# A helical minibinder on the sheet of a polyketide cyclase family protein

The starting design was a 64-residue helical minibinder that lay across the β-strands of its target, a polyketide cyclase/dehydrase/lipid transport protein from Oryzihumus.

Target sequence: MLLTDIPLLRSAVRACPVDIVDETYIHVPPEALSALVADSANHRQWWPHLSLHTTRDRGVKGQRWAVVGRITGTMEIWLEPFRDGVILHHYVRGHATGWRRRSEAARHTLRWKRVVTRLKDSLEGRAL

Starting binder sequence: SLEELIREIREEVESRPGITADEAFKIIDERFDEFAEKNGLSEDEKRKNIARAKGQILFDYDLD

Predicted structure:
Amino acid sequence: MLLTDIPLLRSAVRACPVDIVDETYIHVPPEALSALVADSANHRQWWPHLSLHTTRDRGVKGQRWAVVGRITGTMEIWLEPFRDGVILHHYVRGHATGWRRRSEAARHTLRWKRVVTRLKDSLEGRAL
Amino acid sequence: SLEELIREIREEVESRPGITADEAFKIIDERFDEFAEKNGLSEDEKRKNIARAKGQILFDYDLD
Repeated sequence: MLLTDIPLLRSAVRACPVDIVDETYIHVPPEALSALVADSANHRQWWPHLSLHTTRDRGVKGQRWAVVGRITGTMEIWLEPFRDGVILHHYVRGHATGWRRRSEAARHTLRWKRVVTRLKDSLEGRAL
Repeated sequence: SLEELIREIREEVESRPGITADEAFKIIDERFDEFAEKNGLSEDEKRKNIARAKGQILFDYDLD
């Protein structure tokens, strides 16, 4: 989405675009991941600075949210079945405002990579 | 060109009312495999462009 196509660019508030893409393979059935992804307690733990509103519940395929907070826009987790596990795709598109807006995309990406890596290690370490 | 590829993918998605995200993503994967082979994209460059295209299509068309 281009900055000029976002209504918020017509306000007095400056915004930086956010366009995040991440992929992580996790060796578990998609159903195990879809339950975790849908749980709002996990959302608060993973993204403490965002408020999420589910805009599309795709079940075993994942979740799509409207997000407000340090990043405002849309966010997705898509669970793609692959071999004996899942490729977990994470997408964020929107904008960041405020005085640290230029670094919000990088901060989100780093936080997410830590979160999803710990999730992968935990799930695959418990894999039975 | 990459812009032309994305436009062609969007036209194909738009031509299929009710297309699911899985169906659109398969189109994207197939088209980028062909594009990367013809244009010599590295696997890393191909993967990055696929992920971006999937995100754009997923959000722009609010796919299931």

From helix 2 of the binder, Phe25 rested on target Trp78 and Asp22 paired with target Lys61. Helix 3 laid Leu58 and Phe59 against target Glu76 and Tyr91, and the acidic tail met target Arg56, Arg58 and Arg64.

All structures and changes in binding described here were computed, not measured. Each step altered the template, meaning the best design so far. Residues belong to the binder unless marked as the target's.

## Helix 3, the tail and the loop before helix 2

The first step, Leu58Met/Leu63Phe, improved predicted binding and gave a new template. Like the leucine, Met58 touched target Glu76 and Tyr91, but its flexible chain also reached target Trp78. The backbone hydrogen bond at position 63 moved from target Arg64 to Arg58. Ala21 settled on target Trp78 and Phe25 gained target Glu80 and His89, although Asp22 lost its salt bridge. Neither substitution could be credited alone.

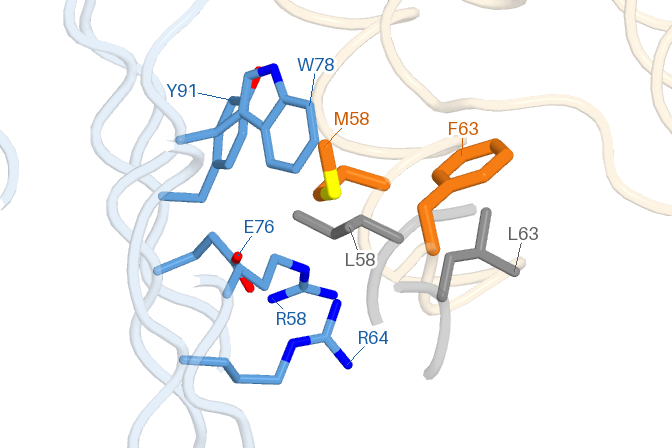
Leu58Met/Leu63Phe, with old side chains gray, new ones orange, and target Arg58, Arg64, Glu76, Trp78 and Tyr91 blue. Throughout, dashed lines are the polar contacts of just the one model drawn; the text counts only contacts that most of the models share.

Thr20Asp improved predicted binding and was kept. Neither residue at this loop position held a steady contact at that stage, but Asp22 regained its salt bridge to target Lys61. Extra negative charge near the lysine may have helped.

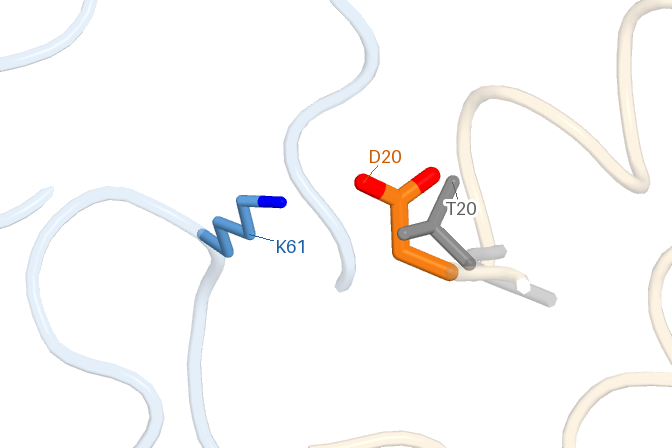
Thr20Asp with target Lys61.

With Gly55Tyr, predicted binding improved, and the tyrosine joined the template. Glycine had only grazed target Tyr91 and Arg93. The new ring lay against both, as well as target Asp19 and Val21, and the residue hydrogen-bonded to target Asp19 and Arg93. Tyrosine appeared to fill a vacant patch that offered both nonpolar surface and polar partners.

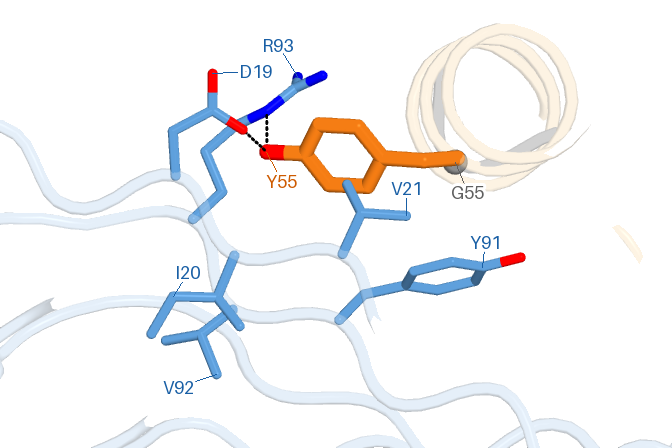
Gly55Tyr among target Asp19, Val21, Tyr91 and Arg93.

## The paired faces of helices 2 and 3

Phe25Val/Ala51Ile/Phe59His/Asp60Glu greatly reduced predicted binding and was dropped. In the template, Phe25 had covered target Trp78, Glu80 and His89, Ala51 had touched target Glu23, and Phe59 had spanned target Thr74, Glu76, Tyr91 and Arg93. The variant could not be placed reliably. Losing two phenyl rings was a plausible cause, but no substitution was isolated.

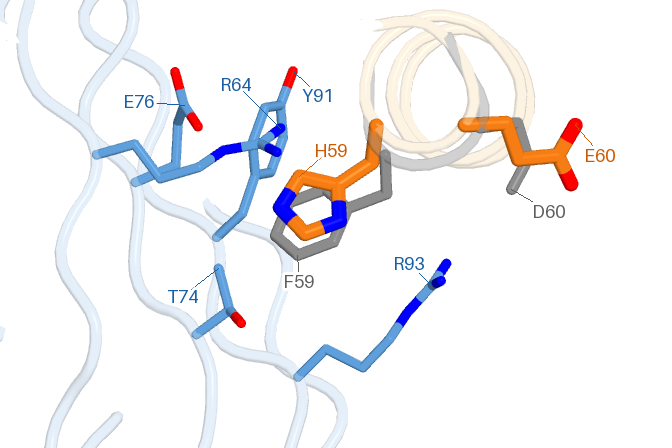
Phe59His/Asp60Glu laid onto the earlier design's pose, with target Arg64, Thr74, Glu76, Tyr91 and Arg93.

Asp22Thr/Asp29Asn/Glu45Ile/Gln56Glu improved predicted binding, and all four substitutions were carried forward. Asp29 had sat near the like charge of target Glu80, whereas neutral Asn29 hydrogen-bonded to it. Thr22 gave up the salt bridge to target Lys61, position 45 still had no steady contact, and position 56 still only brushed target Arg93. Relief of repulsion at position 29 was an attractive explanation, though it was not tested separately.

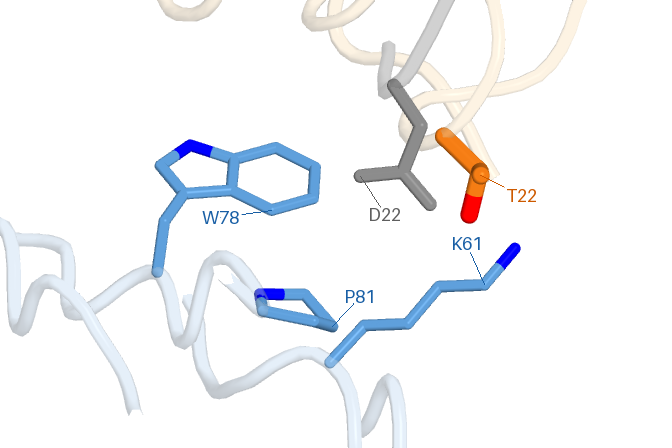
Asp22Thr with target Lys61, Trp78 and Pro81.

Phe25Ala sharply reduced predicted binding, so the template stood. Alanine still touched target Trp78 but could not reach target Glu80 or His89, and Ala21 also lost its hold on the tryptophan. The large ring therefore seemed to seat helix 2 on the sheet.

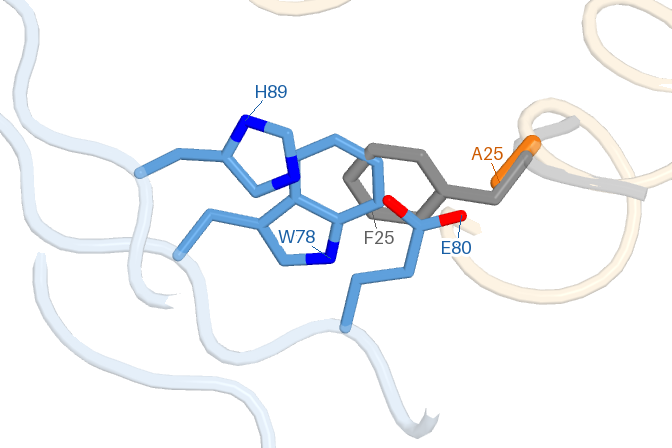
Phe25Ala beside target Trp78, Glu80 and His89.

## The tail and the neighbouring helical surface

After Asp62Asn, predicted binding was essentially unchanged, and the template kept its aspartate. Asp62 had formed salt bridges with target Arg56, Arg58 and Arg64 while lying near the acidic target Glu76. Asparagine hydrogen-bonded to the first two arginines and avoided the like-charge pairing, so lost attraction and relieved repulsion may have cancelled.

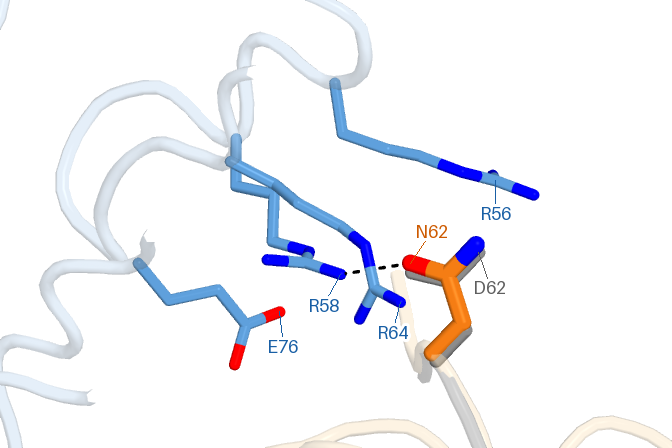
Asp62Asn among target Arg56, Arg58, Arg64 and Glu76.

Lys48Ser/Ala51Asp/Tyr55Met/Met58Arg reduced predicted binding by a wide margin and was discarded. Met55 lacked the tyrosine's hydrogen bonds, and position 51 shifted from target Glu23 to Val21. The binder's new Arg58 gave up target Trp78 and paired with target Glu76, but came close to the positive target Arg58 and Arg64. Position 48 had no steady contact either way. Several of these changes could have contributed.

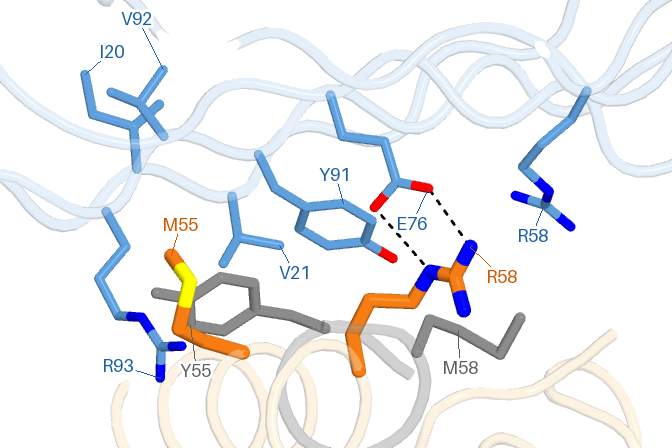
Tyr55Met/Met58Arg with target Ile20, Val21, Arg58, Glu76, Tyr91 and Arg93.

With Phe25His/Glu56Gln, predicted binding was greatly reduced, and neither substitution was kept. The modelled complex was too uncertain to yield contacts. Because Glu56 had only skimmed target Arg93, suspicion fell on position 25, where the smaller, more polar imidazole may have been a poor replacement for a phenyl ring.

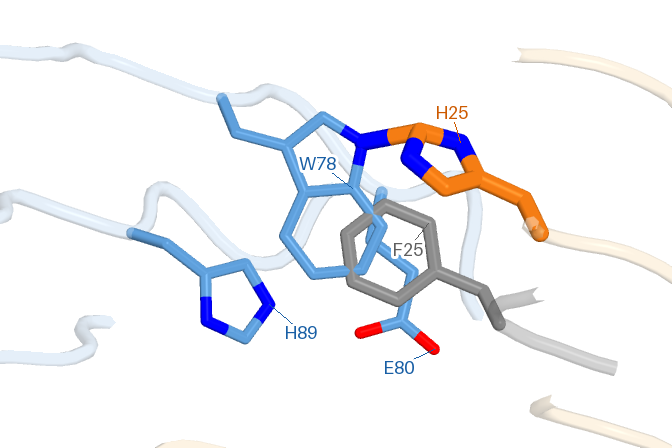
Phe25His with target Trp78, Glu80 and His89.

Arg52Ile/Lys54Ala/Asp60Glu/Phe63Leu severely reduced predicted binding and was set aside. In the template, Arg52, Lys54 and Asp60 had formed salt bridges with target Asp19, Glu80 and Arg93, respectively, and Phe63 had a backbone hydrogen bond to target Arg58. No dependable arrangement emerged for the variant. Removing two positive partners of target acids may have mattered, but the four effects could not be separated.

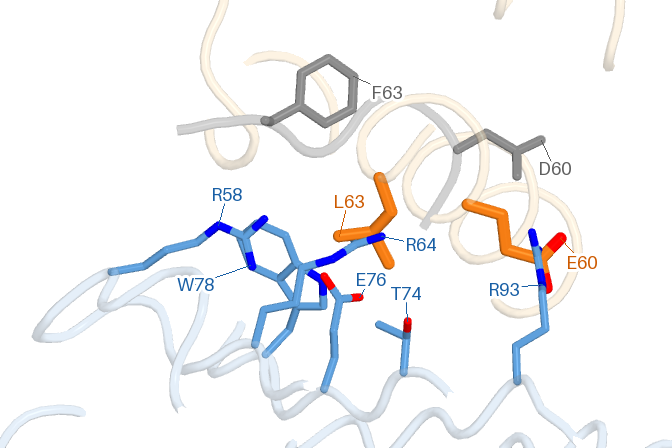
Asp60Glu/Phe63Leu laid onto the earlier design's pose, with target Arg58, Arg64, Glu76, Trp78 and Arg93.

Phe25Ile/Phe59Lys left predicted binding much reduced and was not adopted. The binder's position was again uncertain. Both rings had lain across several target residues, a broad coverage that branched isoleucine and slender, charged lysine would be unlikely to reproduce. The share due to position 59 remained unknown.

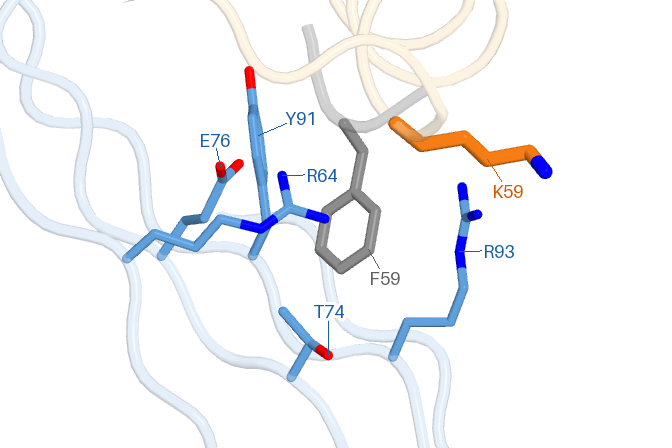
Phe59Lys laid onto the earlier design's pose, with target Arg64, Thr74, Glu76, Tyr91 and Arg93.

## The middle of helix 3

Tyr55Phe reduced predicted binding, and tyrosine stayed. Phenylalanine preserved the packing against target Asp19, Val21 and Tyr91 but lost the hydrogen bonds, including those to target Asp19 and Arg93. Farther away, a salt bridge that Asp20 had by then formed with target Lys61 also disappeared. Since the two side chains differ only by a hydroxyl, that group appeared to add something beyond the ring's bulk.

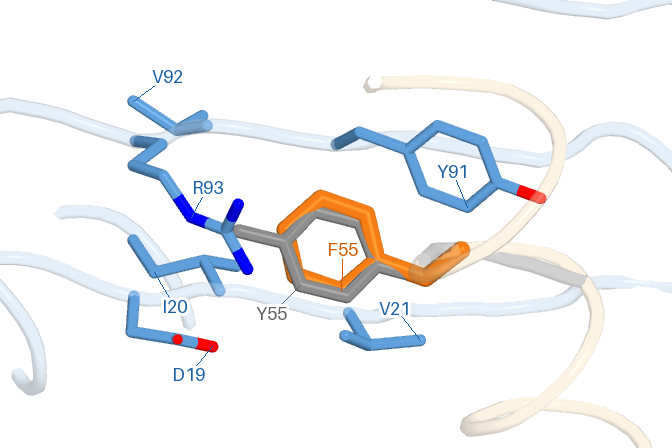
Tyr55Phe among target Asp19, Val21, Tyr91 and Arg93.

With Ala51Glu, predicted binding was strongly reduced, so alanine was retained. Its methyl group had nestled against target Glu23, whereas glutamate put a second negative charge beside that acid. Repulsion, perhaps together with crowding, was the likely cause.

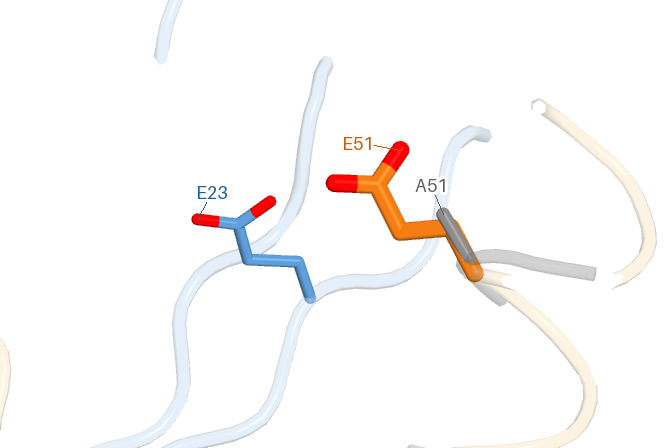
Ala51Glu beside target Glu23, with the old binder laid onto the new pose.

Lys54Arg greatly reduced predicted binding and was rejected. Lysine had formed a salt bridge with target Glu80, and although arginine kept the charge, the variant had no reliable placement. The contacts did not explain so large an effect, though the broader guanidinium group may have fitted poorly.

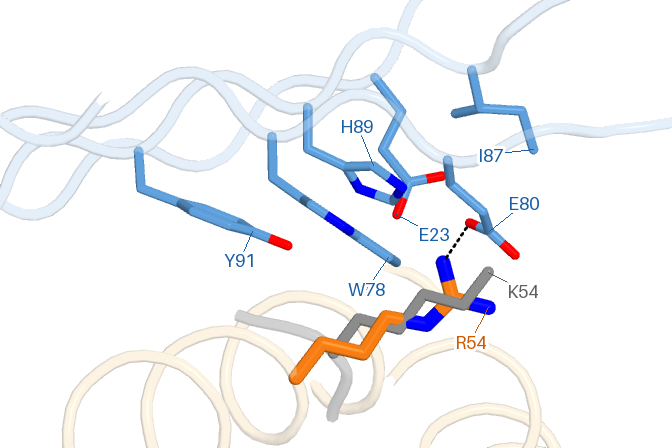
Lys54Arg with target Glu23, Trp78, Glu80, Ile87, His89 and Tyr91.

## Around target Trp78 and the arginine cluster

Ala21Trp/Phe25Glu sharply reduced predicted binding, leaving the template as it was. Both original residues had leaned on target Trp78, and the variant's contacts could not be established. Tryptophan may have crowded position 21, while glutamate would have traded a ring for a negative charge near target Glu80.

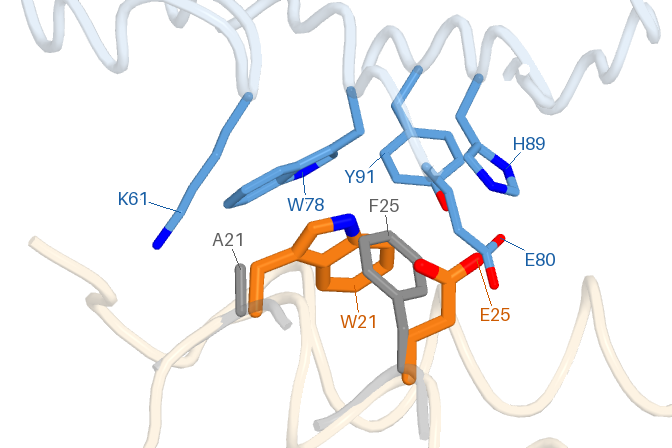
Ala21Trp/Phe25Glu laid onto the earlier design's pose, with target Lys61, Trp78, Glu80, His89 and Tyr91.

For Phe25His/Asp62Trp, predicted binding was far reduced, and the pair was dropped. No trustworthy complex was obtained. Tryptophan could not have kept the aspartate's salt bridges to the target arginines, but His25 had already accompanied a large loss, so the cost of Trp62 itself was unclear.

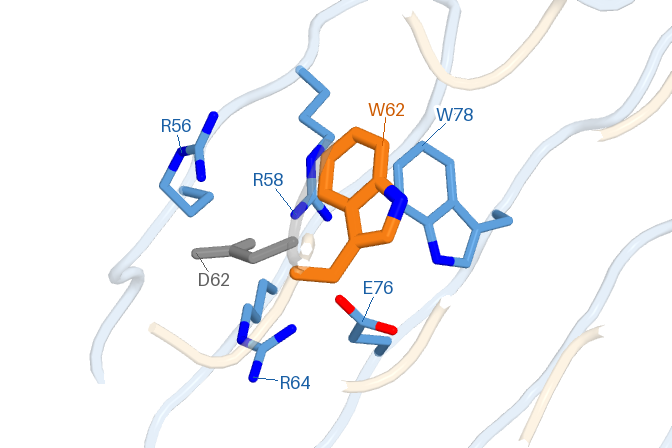
Asp62Trp laid onto the earlier design's pose, with target Arg56, Arg58, Arg64, Glu76 and Trp78.

Phe25Ser greatly reduced predicted binding and was not kept. Serine touched target Trp78 and hydrogen-bonded to target Glu80, but the ring's packing against target Glu80 and His89 was gone, as was the hydrogen bond from Asn29. A small polar contact apparently could not replace the aromatic surface.

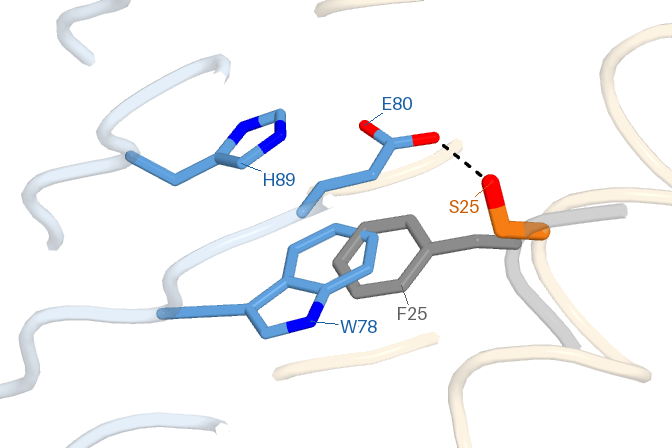
Phe25Ser beside target Trp78, Glu80 and His89.

## The whole interface

The best design was the template from the fifth step, with predicted binding greatly improved over the start. It carried Thr20Asp/Asp22Thr/Asp29Asn/Glu45Ile/Gly55Tyr/Gln56Glu/Leu58Met/Leu63Phe.

Final binder sequence: SLEELIREIREEVESRPGIDATEAFKIINERFDEFAEKNGLSEDIKRKNIARAKYEIMFDYDFD

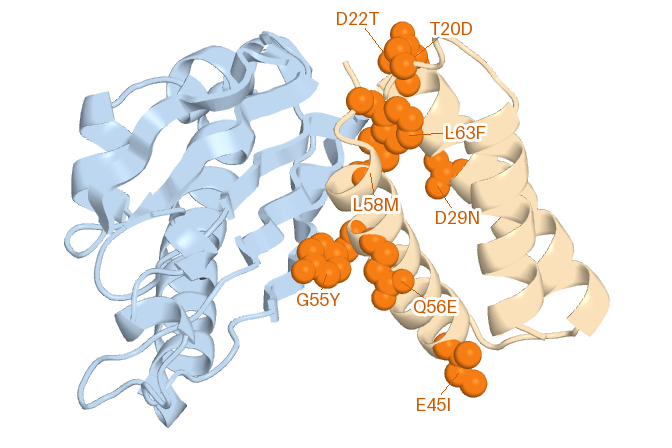
The final complex, with the target pale blue, the binder pale orange and side chains that differ from the start as orange spheres.

The predictions favored aromatic side chains laid on the target's sheet. The clearest cases were phenylalanine at position 25, over target Trp78, Glu80 and His89, and tyrosine at 55, with hydrogen bonds to target Asp19 and Arg93. Met58 and Phe59 completed the packing, although neither was tested alone.

Around this core, the predictions favored side chains suited to the local charge: alanine at 51 beside target Glu23, lysine rather than arginine at 54, aspartate at 20 near target Lys61 and, less certainly, a neutral amide at 29. Either aspartate or asparagine served at 62 among the target arginines. The changes to avoid were shrinking Phe25, removing the hydroxyl of Tyr55, enlarging Lys54 and placing an acid against target Glu23 or, probably, target Glu80.